Interviewer: What surface of the target does the binder cover?

Designer: The target is an SgcJ/EcaC family oxidoreductase from Phenylobacterium sp., possibly one domain of it. The binder, a nanobody, covers a mostly loop-built patch, including a proline-rich stretch. Every structure and outcome here is a model's prediction, not a measurement.

Interviewer: The target sequence is: MTQDIVRAVHAQWAAAFAKSDIEALVALHSTHALFLGSTPALRQGPDGVRAYFKALPPLDRPQAAFSEIVATPLGEDVINLAGIVTFTVGDHPPGRRRLSQVLVREDGVWRIAAHHVSPEN

The starting nanobody is: QVQLVESGGRLVQTGGSLRLSCAASGDISNITDMGWFRQAPGKEREFVAAINLRNGKLYYADSVAGRFTISRDNAKNTVALQMNSLKPEDTAIYYCAAQDRRKDFLKYPYWGQGTQVTVSS

The two are predicted to dock like this:
């Protein structure tokens, strides 16, 4: 149920990230998305999410792995979650980030309405 | 420490060509990527092009693809940016930057001083 929804959203996110598929990543986000990635600026909506990923340098063989996820439903259409996302890019050490997200159901589709990552330390 | 020194920036006419060069020195054994960013007045610094020094893979921003070519000379620890079909929109300070395989994949710890490119109409 809740965990299956979260795993499906995260699997799609990881797949899109691995392909550097910016439009697939954008499509996972709500029209009302508030996005705080690894850069300082707050990004808003699909256009904001697109701008975030386009501003990143191209990534060599990127991968994302989600772990330690705690998810709590806040009604039928909202899931609150936190945990870890670990990025692996080229020869760099794994980059662990603390993750917080809110998922919302929009027209039967679960999307990310809030996204925040921060360094684990 | 790592030092990056750019050269080659100057004034050119629209449609012209220019070659930028970046020489790396110091403790360069852990550099993974070398590349170019640019910043026009009042705008955010943006990615232009990079080369992965271990596998030779080339990366270009959409705005310069097909017009700019990045290359390297391993014997001289030099990366060059050949800029063709220049437009006034390419006017910016161009910075050489490098990643370190020991650091987070989003960090570019090493930056040159910048070289001014001006494209007149």
């Amino acid at each position: 149920m809740t965990q299956d929804i979260v795993r499906a959203v995260h699997a799609q996110w990881a797949a899109a990230f691995a392909k550097s598929d910016i439009e697939a990543l954008v499509a996972l986000h709500s029209t009302h998305a508030l996005f705080l990635g690894s850069t300082p600026a707050l990004r808003q909506g699909p256009d904001g999410v697109r701008a975030y990923f386009k501003a990143l340098p191209p990534l060599d063989r990127p991968q994302a792995a989600f772990s330690e996820i705690v998810a709590t439903p806040l009604g039928e259409d909202v899931i609150n979650l936190a945990g870890i996302v670990t990025f692996t890019v080229g020869d760099h050490p794994p980059g662990r980030r603390r993750l917080s997200q809110v998922l919302v159901r929009e027209d039967g589709v679960w999307r990310i309405a809030a996204h925040h990552v921060s360094p684990e330390n | 420490q790592v030092q990056l020194v750019e050269s080659g920036g100057r004034l050119v006419q629209t449609g012209g060509s220019l070659r930028l060069s970046c020489a790396a020195s110091g403790d360069i054994s852990n550099i993974t990527d070398m590349g170019w960013f640019r910043q026009a007045p009042g705008k955010e610094r943006e990615f232009v092009a990079a080369i992965n020094l271990r596998n030779g893979k080339l990366y270009y921003a959409d705005s310069v693809a097909g017009r700019f070519t990045i290359s390297r000379d391993n014997a001289k620890n030099t990366v060059a940016l050949q800029m063709n079909s220049l437009k006034p929109e390419d006017t910016a300070i161009y910075y050489c930057a490098a990643q370190d395989r020991r650091k987070d994949f989003l960090k570019y710890p090493y930056w040159g001083q910048g070289t001014q490119v001006t494209v007149s109409s």

Numbering each chain sequentially, where do they meet?

Designer: The binder's CDR3 supplies most contacts. Phe105 lies against target Leu59, Phe87, Val89 and His92, Leu106 against Ser38, and Tyr108 against Pro57. Binder Gln99, Asp100 and Lys103 hydrogen-bond to His92, and Asp104 pairs with target Arg97. Elsewhere, binder Arg54 pairs with Asp91, while Phe47 and Tyr59 rest on Pro58. Each step puts one binder substitution into the working design, the best so far.

Interviewer: Does p.Arg101Glu make this binder stickier?

Designer: No, it is predicted to be far less sticky. Arg101 in CDR3 only grazes target Asp91, His92 and Pro93, yet glutamate leaves no reliable pose. A negative charge near Asp91 may be repelled. Arginine stays.

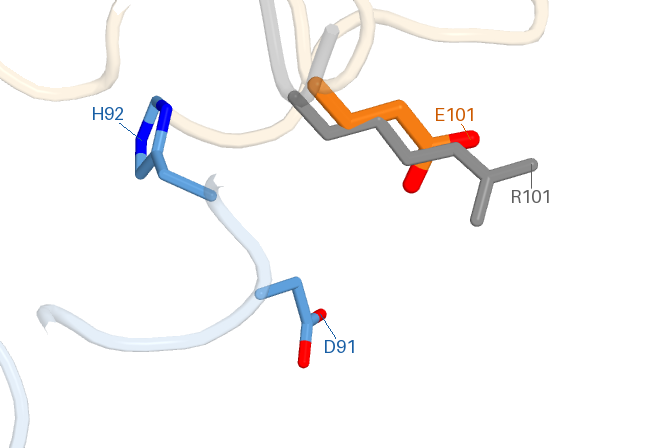
Here p.Arg101Glu is laid onto the earlier pose near Asp91 and His92, with the old side chain gray, the new orange and target residues blue. Throughout, dashed lines are the polar contacts of just the one model drawn; the description keeps to bonds found in a majority of the models.

Interviewer: Which direction does affinity move with p.Phe105Thr?

Designer: Predicted affinity stays about level. Threonine keeps target Val89 and His92 but leaves Leu59 and Phe87 to binder Leu106, and framework Phe37 gains Pro57. Backbone hydrogen bonds from binder Asp100 and Lys103 to His92 disappear, perhaps cancelling the gains. Phenylalanine stays.

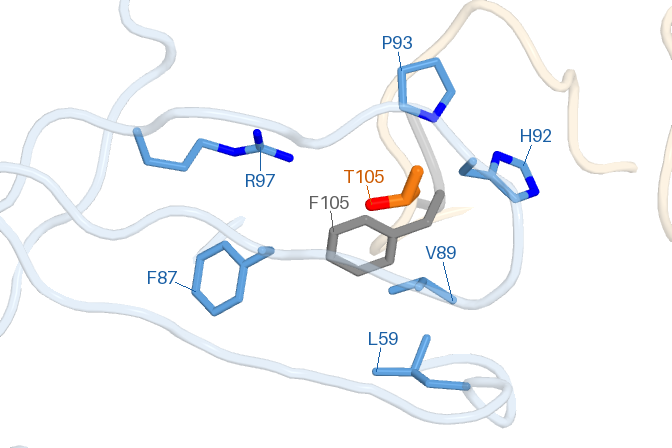
The p.Phe105Thr site is shown with target Leu59, Phe87, Val89 and His92.

Interviewer: Is the p.Phe105Ile variant a stronger or weaker binder?

Designer: A weaker one in the prediction, so it is dropped. The ring's hydrophobic contacts give way to no dependable pose. Isoleucine is also nonpolar, so hydrophobicity alone seems insufficient here.

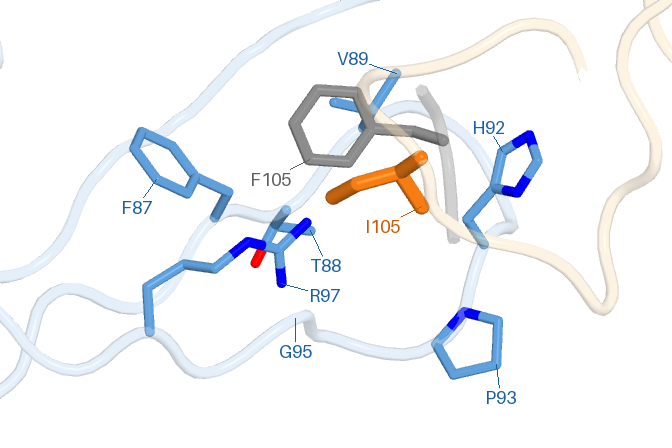
The p.Phe105Ile site appears beside target Phe87, Val89 and His92.

Interviewer: Is the binder stickier with p.Phe105Pro?

Designer: Yes, predicted stickier, and this becomes the working design. The pose shifts: proline holds target Val89 and His92, binder Leu106 takes over Leu59 and Phe87, and Phe37 reaches Pro57. Threonine allows similar packing, so proline's advantage may come from restraining the CDR3 backbone.

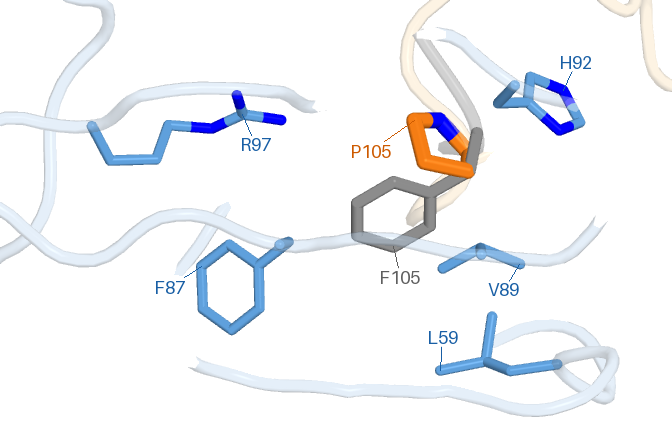
This view shows p.Phe105Pro with target Leu59, Phe87, Val89 and His92.

Interviewer: Where does p.Leu106Val take affinity?

Designer: Downward, by prediction. Leucine now nestles against target Ser38, Leu59 and Phe87, whereas valine merely brushes Phe17, Ser38, Leu56, Pro57 and Leu59. It is probably too short to fill this largely nonpolar pocket. Leucine stays.

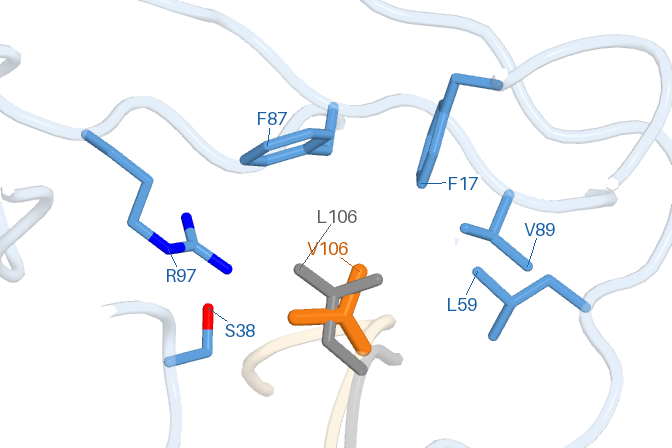
The p.Leu106Val site is drawn with target Phe17, Ser38, Leu59 and Phe87.

Interviewer: Stronger or weaker with p.Asp104Gln?

Designer: Neither; modelled binding is equivalent. Neutral glutamine trades the salt bridge with target Arg97 for glancing contact with Arg97 and Ser38, and binder Leu106 loses Ser38. The bridge apparently contributes little overall, though aspartate is retained.

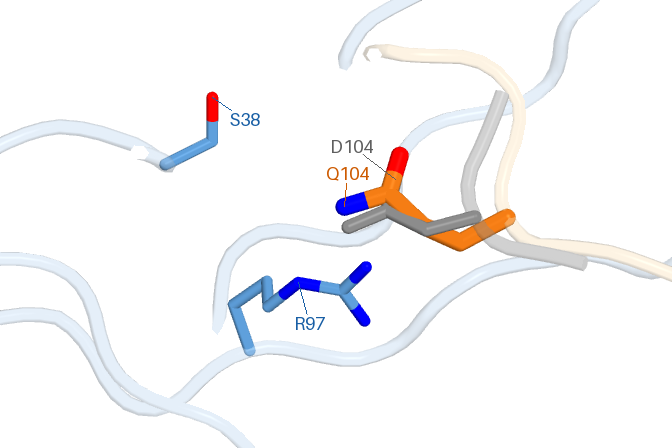
Target Ser38 and Arg97 accompany p.Asp104Gln.

Interviewer: Does p.Arg101Pro add stickiness?

Designer: No, the prediction is less sticky. Proline sits more snugly on target His92 than arginine does, but binder Arg54 loses its salt bridge to Asp91. Both replacements at 101 remove a positive charge near Asp91, which may be the shared problem. Arginine stays.

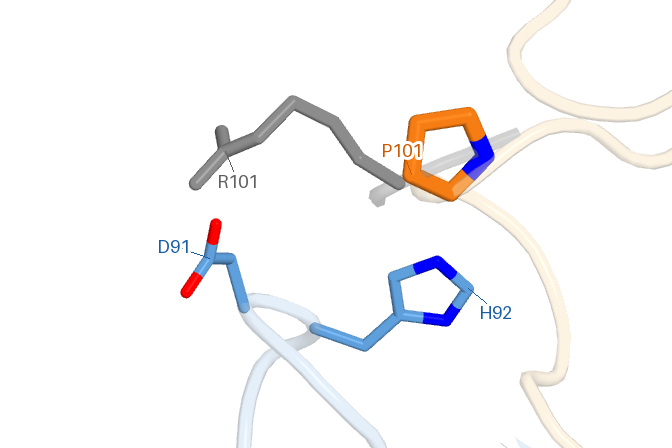
This close-up shows p.Arg101Pro with target Asp91 and His92.

Interviewer: Which way does affinity go with p.Arg102Phe?

Designer: Nowhere; the computed affinity stays put. This CDR3 arginine has no consistent target partner, and phenylalanine finds Pro93. A ring against proline is often favorable, but this contact may be too peripheral to matter. It is not carried forward.

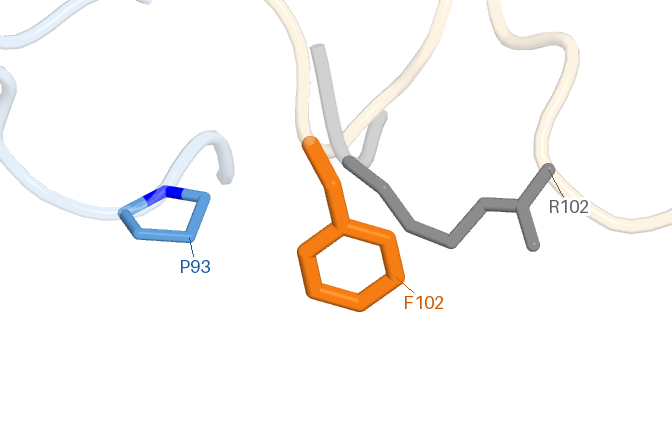
The p.Arg102Phe site is shown beside target Pro93.

Interviewer: Does p.Pro105Val give a stronger binder or a weaker one?

Designer: A weaker one is predicted. Both residues touch target Val89 and His92, so contacts don't explain it. The result fits the idea that proline helps through loop shape, and proline remains.

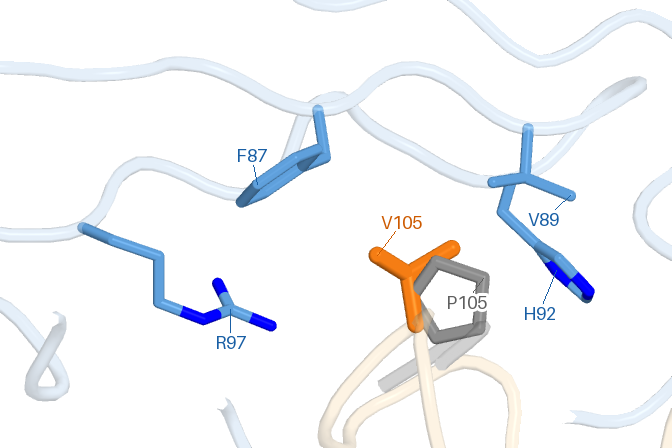
Here p.Pro105Val appears with target Phe87, Val89, His92 and Arg97.

Interviewer: Is the p.Tyr108Lys variant any stickier?

Designer: No, it is expected to be far less sticky. Tyrosine in CDR3 leans on target Pro57, and with lysine no credible pose emerges. A long, charged side chain may be unwelcome beside the nonpolar prolines. Tyrosine stays.

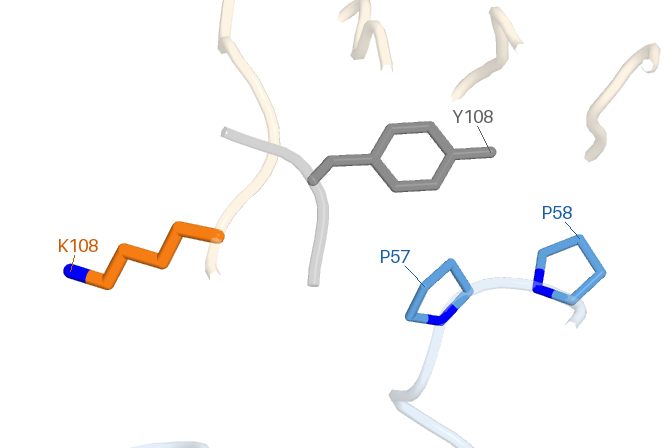
The p.Tyr108Lys variant is laid onto the earlier pose beside target Pro57 and Pro58.

Interviewer: How does affinity move with p.Leu106Tyr?

Designer: Downward in the model. Tyrosine keeps leucine's partners, target Ser38, Leu59 and Phe87, and adds Phe17 and Leu56. Wider contact isn't enough, possibly because burying a hydroxyl among nonpolar residues is costly. Leucine is kept.

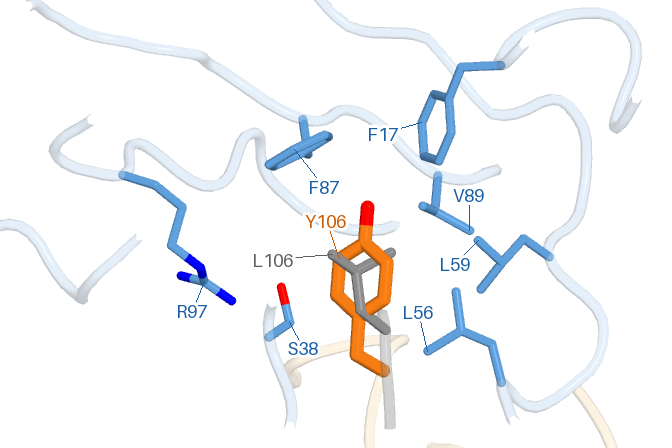
This view places p.Leu106Tyr among target Phe17, Ser38, Leu56, Leu59 and Phe87.

Interviewer: Which describes p.Lys103Asn, stronger or weaker?

Designer: Weaker, as predicted binding goes. In the working design this CDR3 lysine only skims target His92, and asparagine has no lasting contact. Binder Lys107 gains Ser38, but Arg54 loses its bridge to Asp91, suggesting an indirect effect on the loop's seating. Lysine stays.

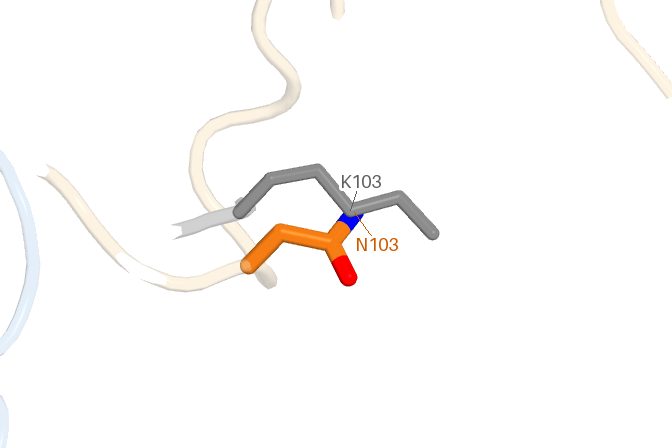
The p.Lys103Asn site is shown with no target residue close enough to draw.

Interviewer: Does p.Tyr59Leu, in the binder's CDR2, make it stickier?

Designer: No, far less sticky by prediction. Leucine still meets target Pro58, and binder Lys107 gains Ser38, so the contacts don't account for the drop. A flat aromatic face may suit that proline better than a branched chain does. Tyrosine remains.

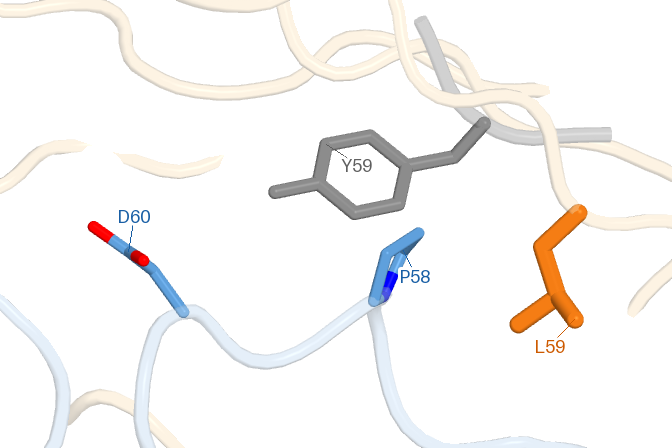
Target Pro58 and Asp60 are drawn with p.Tyr59Leu.

Interviewer: Which direction does p.Leu106Phe send affinity?

Designer: Upward in the prediction, giving a new working design. Phenylalanine retains target Ser38, Leu59 and Phe87 and extends to Phe17 and Leu56. These are the same partners tyrosine finds, which suggests that the pocket welcomes a ring but not its hydroxyl.

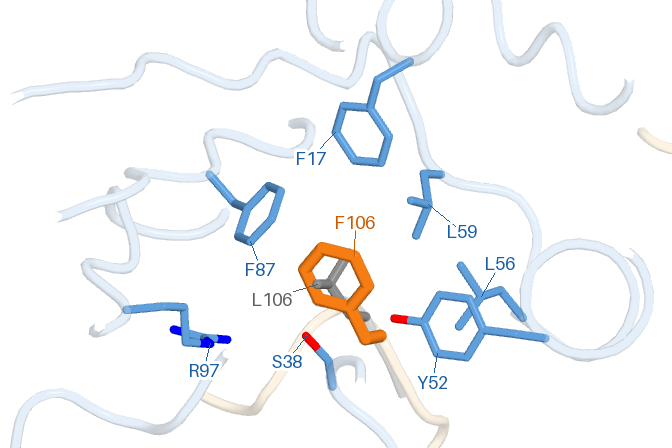
This view places p.Leu106Phe among target Phe17, Ser38, Leu56, Leu59 and Phe87.

Interviewer: Is p.Thr32Val a stronger or weaker binder?

Designer: Neither; it is computed to bind equivalently. This CDR1 position makes only faint contact with target His92 either way, so exchanging a hydroxyl for a methyl probably changes little. Threonine stays.

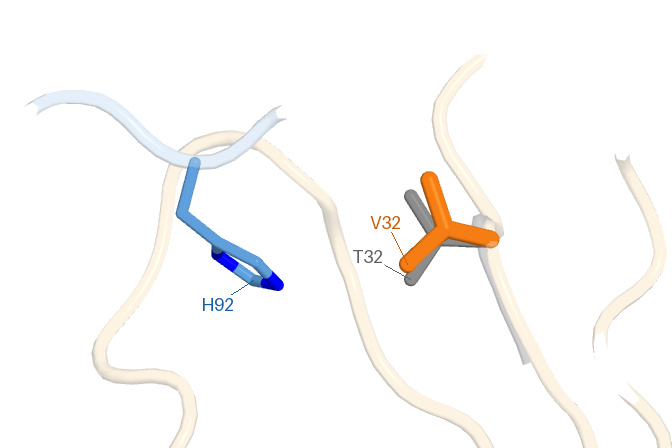
The p.Thr32Val site appears with target His92.

Interviewer: Does the binder get stickier with p.Tyr108Ser?

Designer: Yes, predicted stickier, and it becomes the working design. Serine scarcely reaches target Pro57, where tyrosine rested, but binder Gln99 shifts its packing from His92 to Pro57. In the framework, Phe37 gains target Leu56, and Phe47 forms a backbone-to-backbone hydrogen bond with Lys54. A small residue may let the surfaces settle together, which long, charged lysine would not.

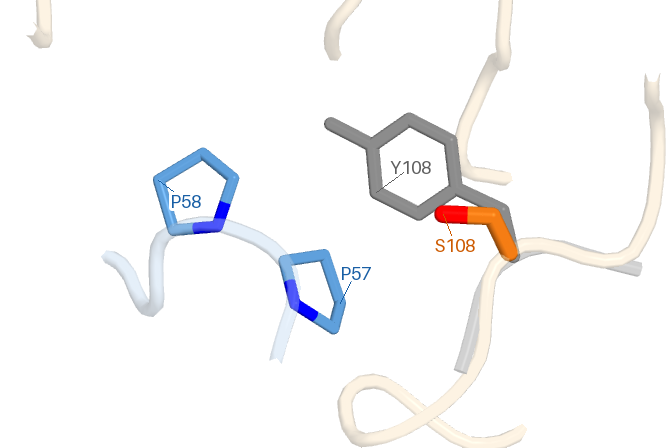
This close-up shows p.Tyr108Ser with target Pro57 and Pro58.

Interviewer: Where does affinity go with p.Asp100Gln?

Designer: Sharply downward, the model predicts. Aspartate now has only marginal contact with target His92, yet glutamine leaves no convincing pose. Contacts don't explain this; aspartate may support CDR3's own shape. It stays.

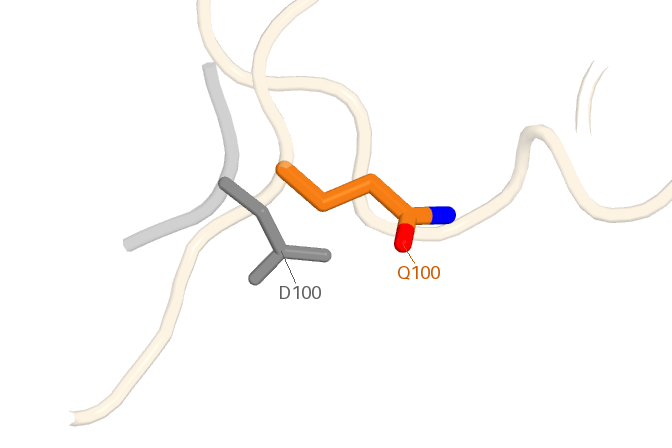
The p.Asp100Gln site is shown without target residues, none being close enough to draw.

Interviewer: Which design comes out best overall?

Designer: The one combining p.Phe105Pro, p.Leu106Phe and p.Tyr108Ser. It is predicted to bind far better than the start, with moderate confidence in the interface.

Its sequence is: QVQLVESGGRLVQTGGSLRLSCAASGDISNITDMGWFRQAPGKEREFVAAINLRNGKLYYADSVAGRFTISRDNAKNTVALQMNSLKPEDTAIYYCAAQDRRKDPFKSPYWGQGTQVTVSS

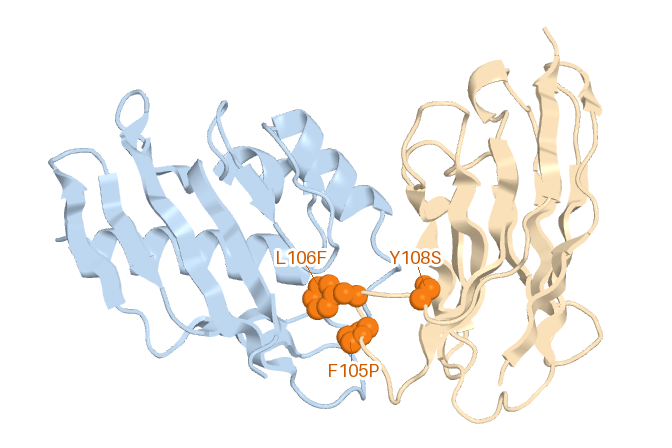
The final complex shows the target in pale blue, the binder in pale orange and side chains differing from the start as orange spheres.

Interviewer: What does this target want from a binder?

Designer: The predictions favor phenylalanine at binder position 106, filling the pocket of target Phe17, Ser38, Leu56, Leu59 and Phe87, with proline at 105 against Val89 and His92. They favor small serine at 108 and aromatic Tyr59 on target Pro58. Binder Phe37, Phe47, Ala50 and Gln99 complete the cover over the Leu56 to Pro58 stretch.

Around that core, they favor keeping binder Asp100, Arg101 and Lys103, the latter two hydrogen-bonding through the backbone to target His92 in the final model. Binder Arg54 pairs with Asp91, a bridge lost in some weaker predicted binders. Binder Glu44 pairs with Arg43, though its importance is untested, while positions 32, 102 and 104 tolerate the substitutions tried.

They argue against valine or tyrosine at 106, isoleucine or valine at 105, lysine at 108 and leucine at 59. They also discourage replacing the charged residues at 100, 101 and 103, however lightly those seem to touch the target.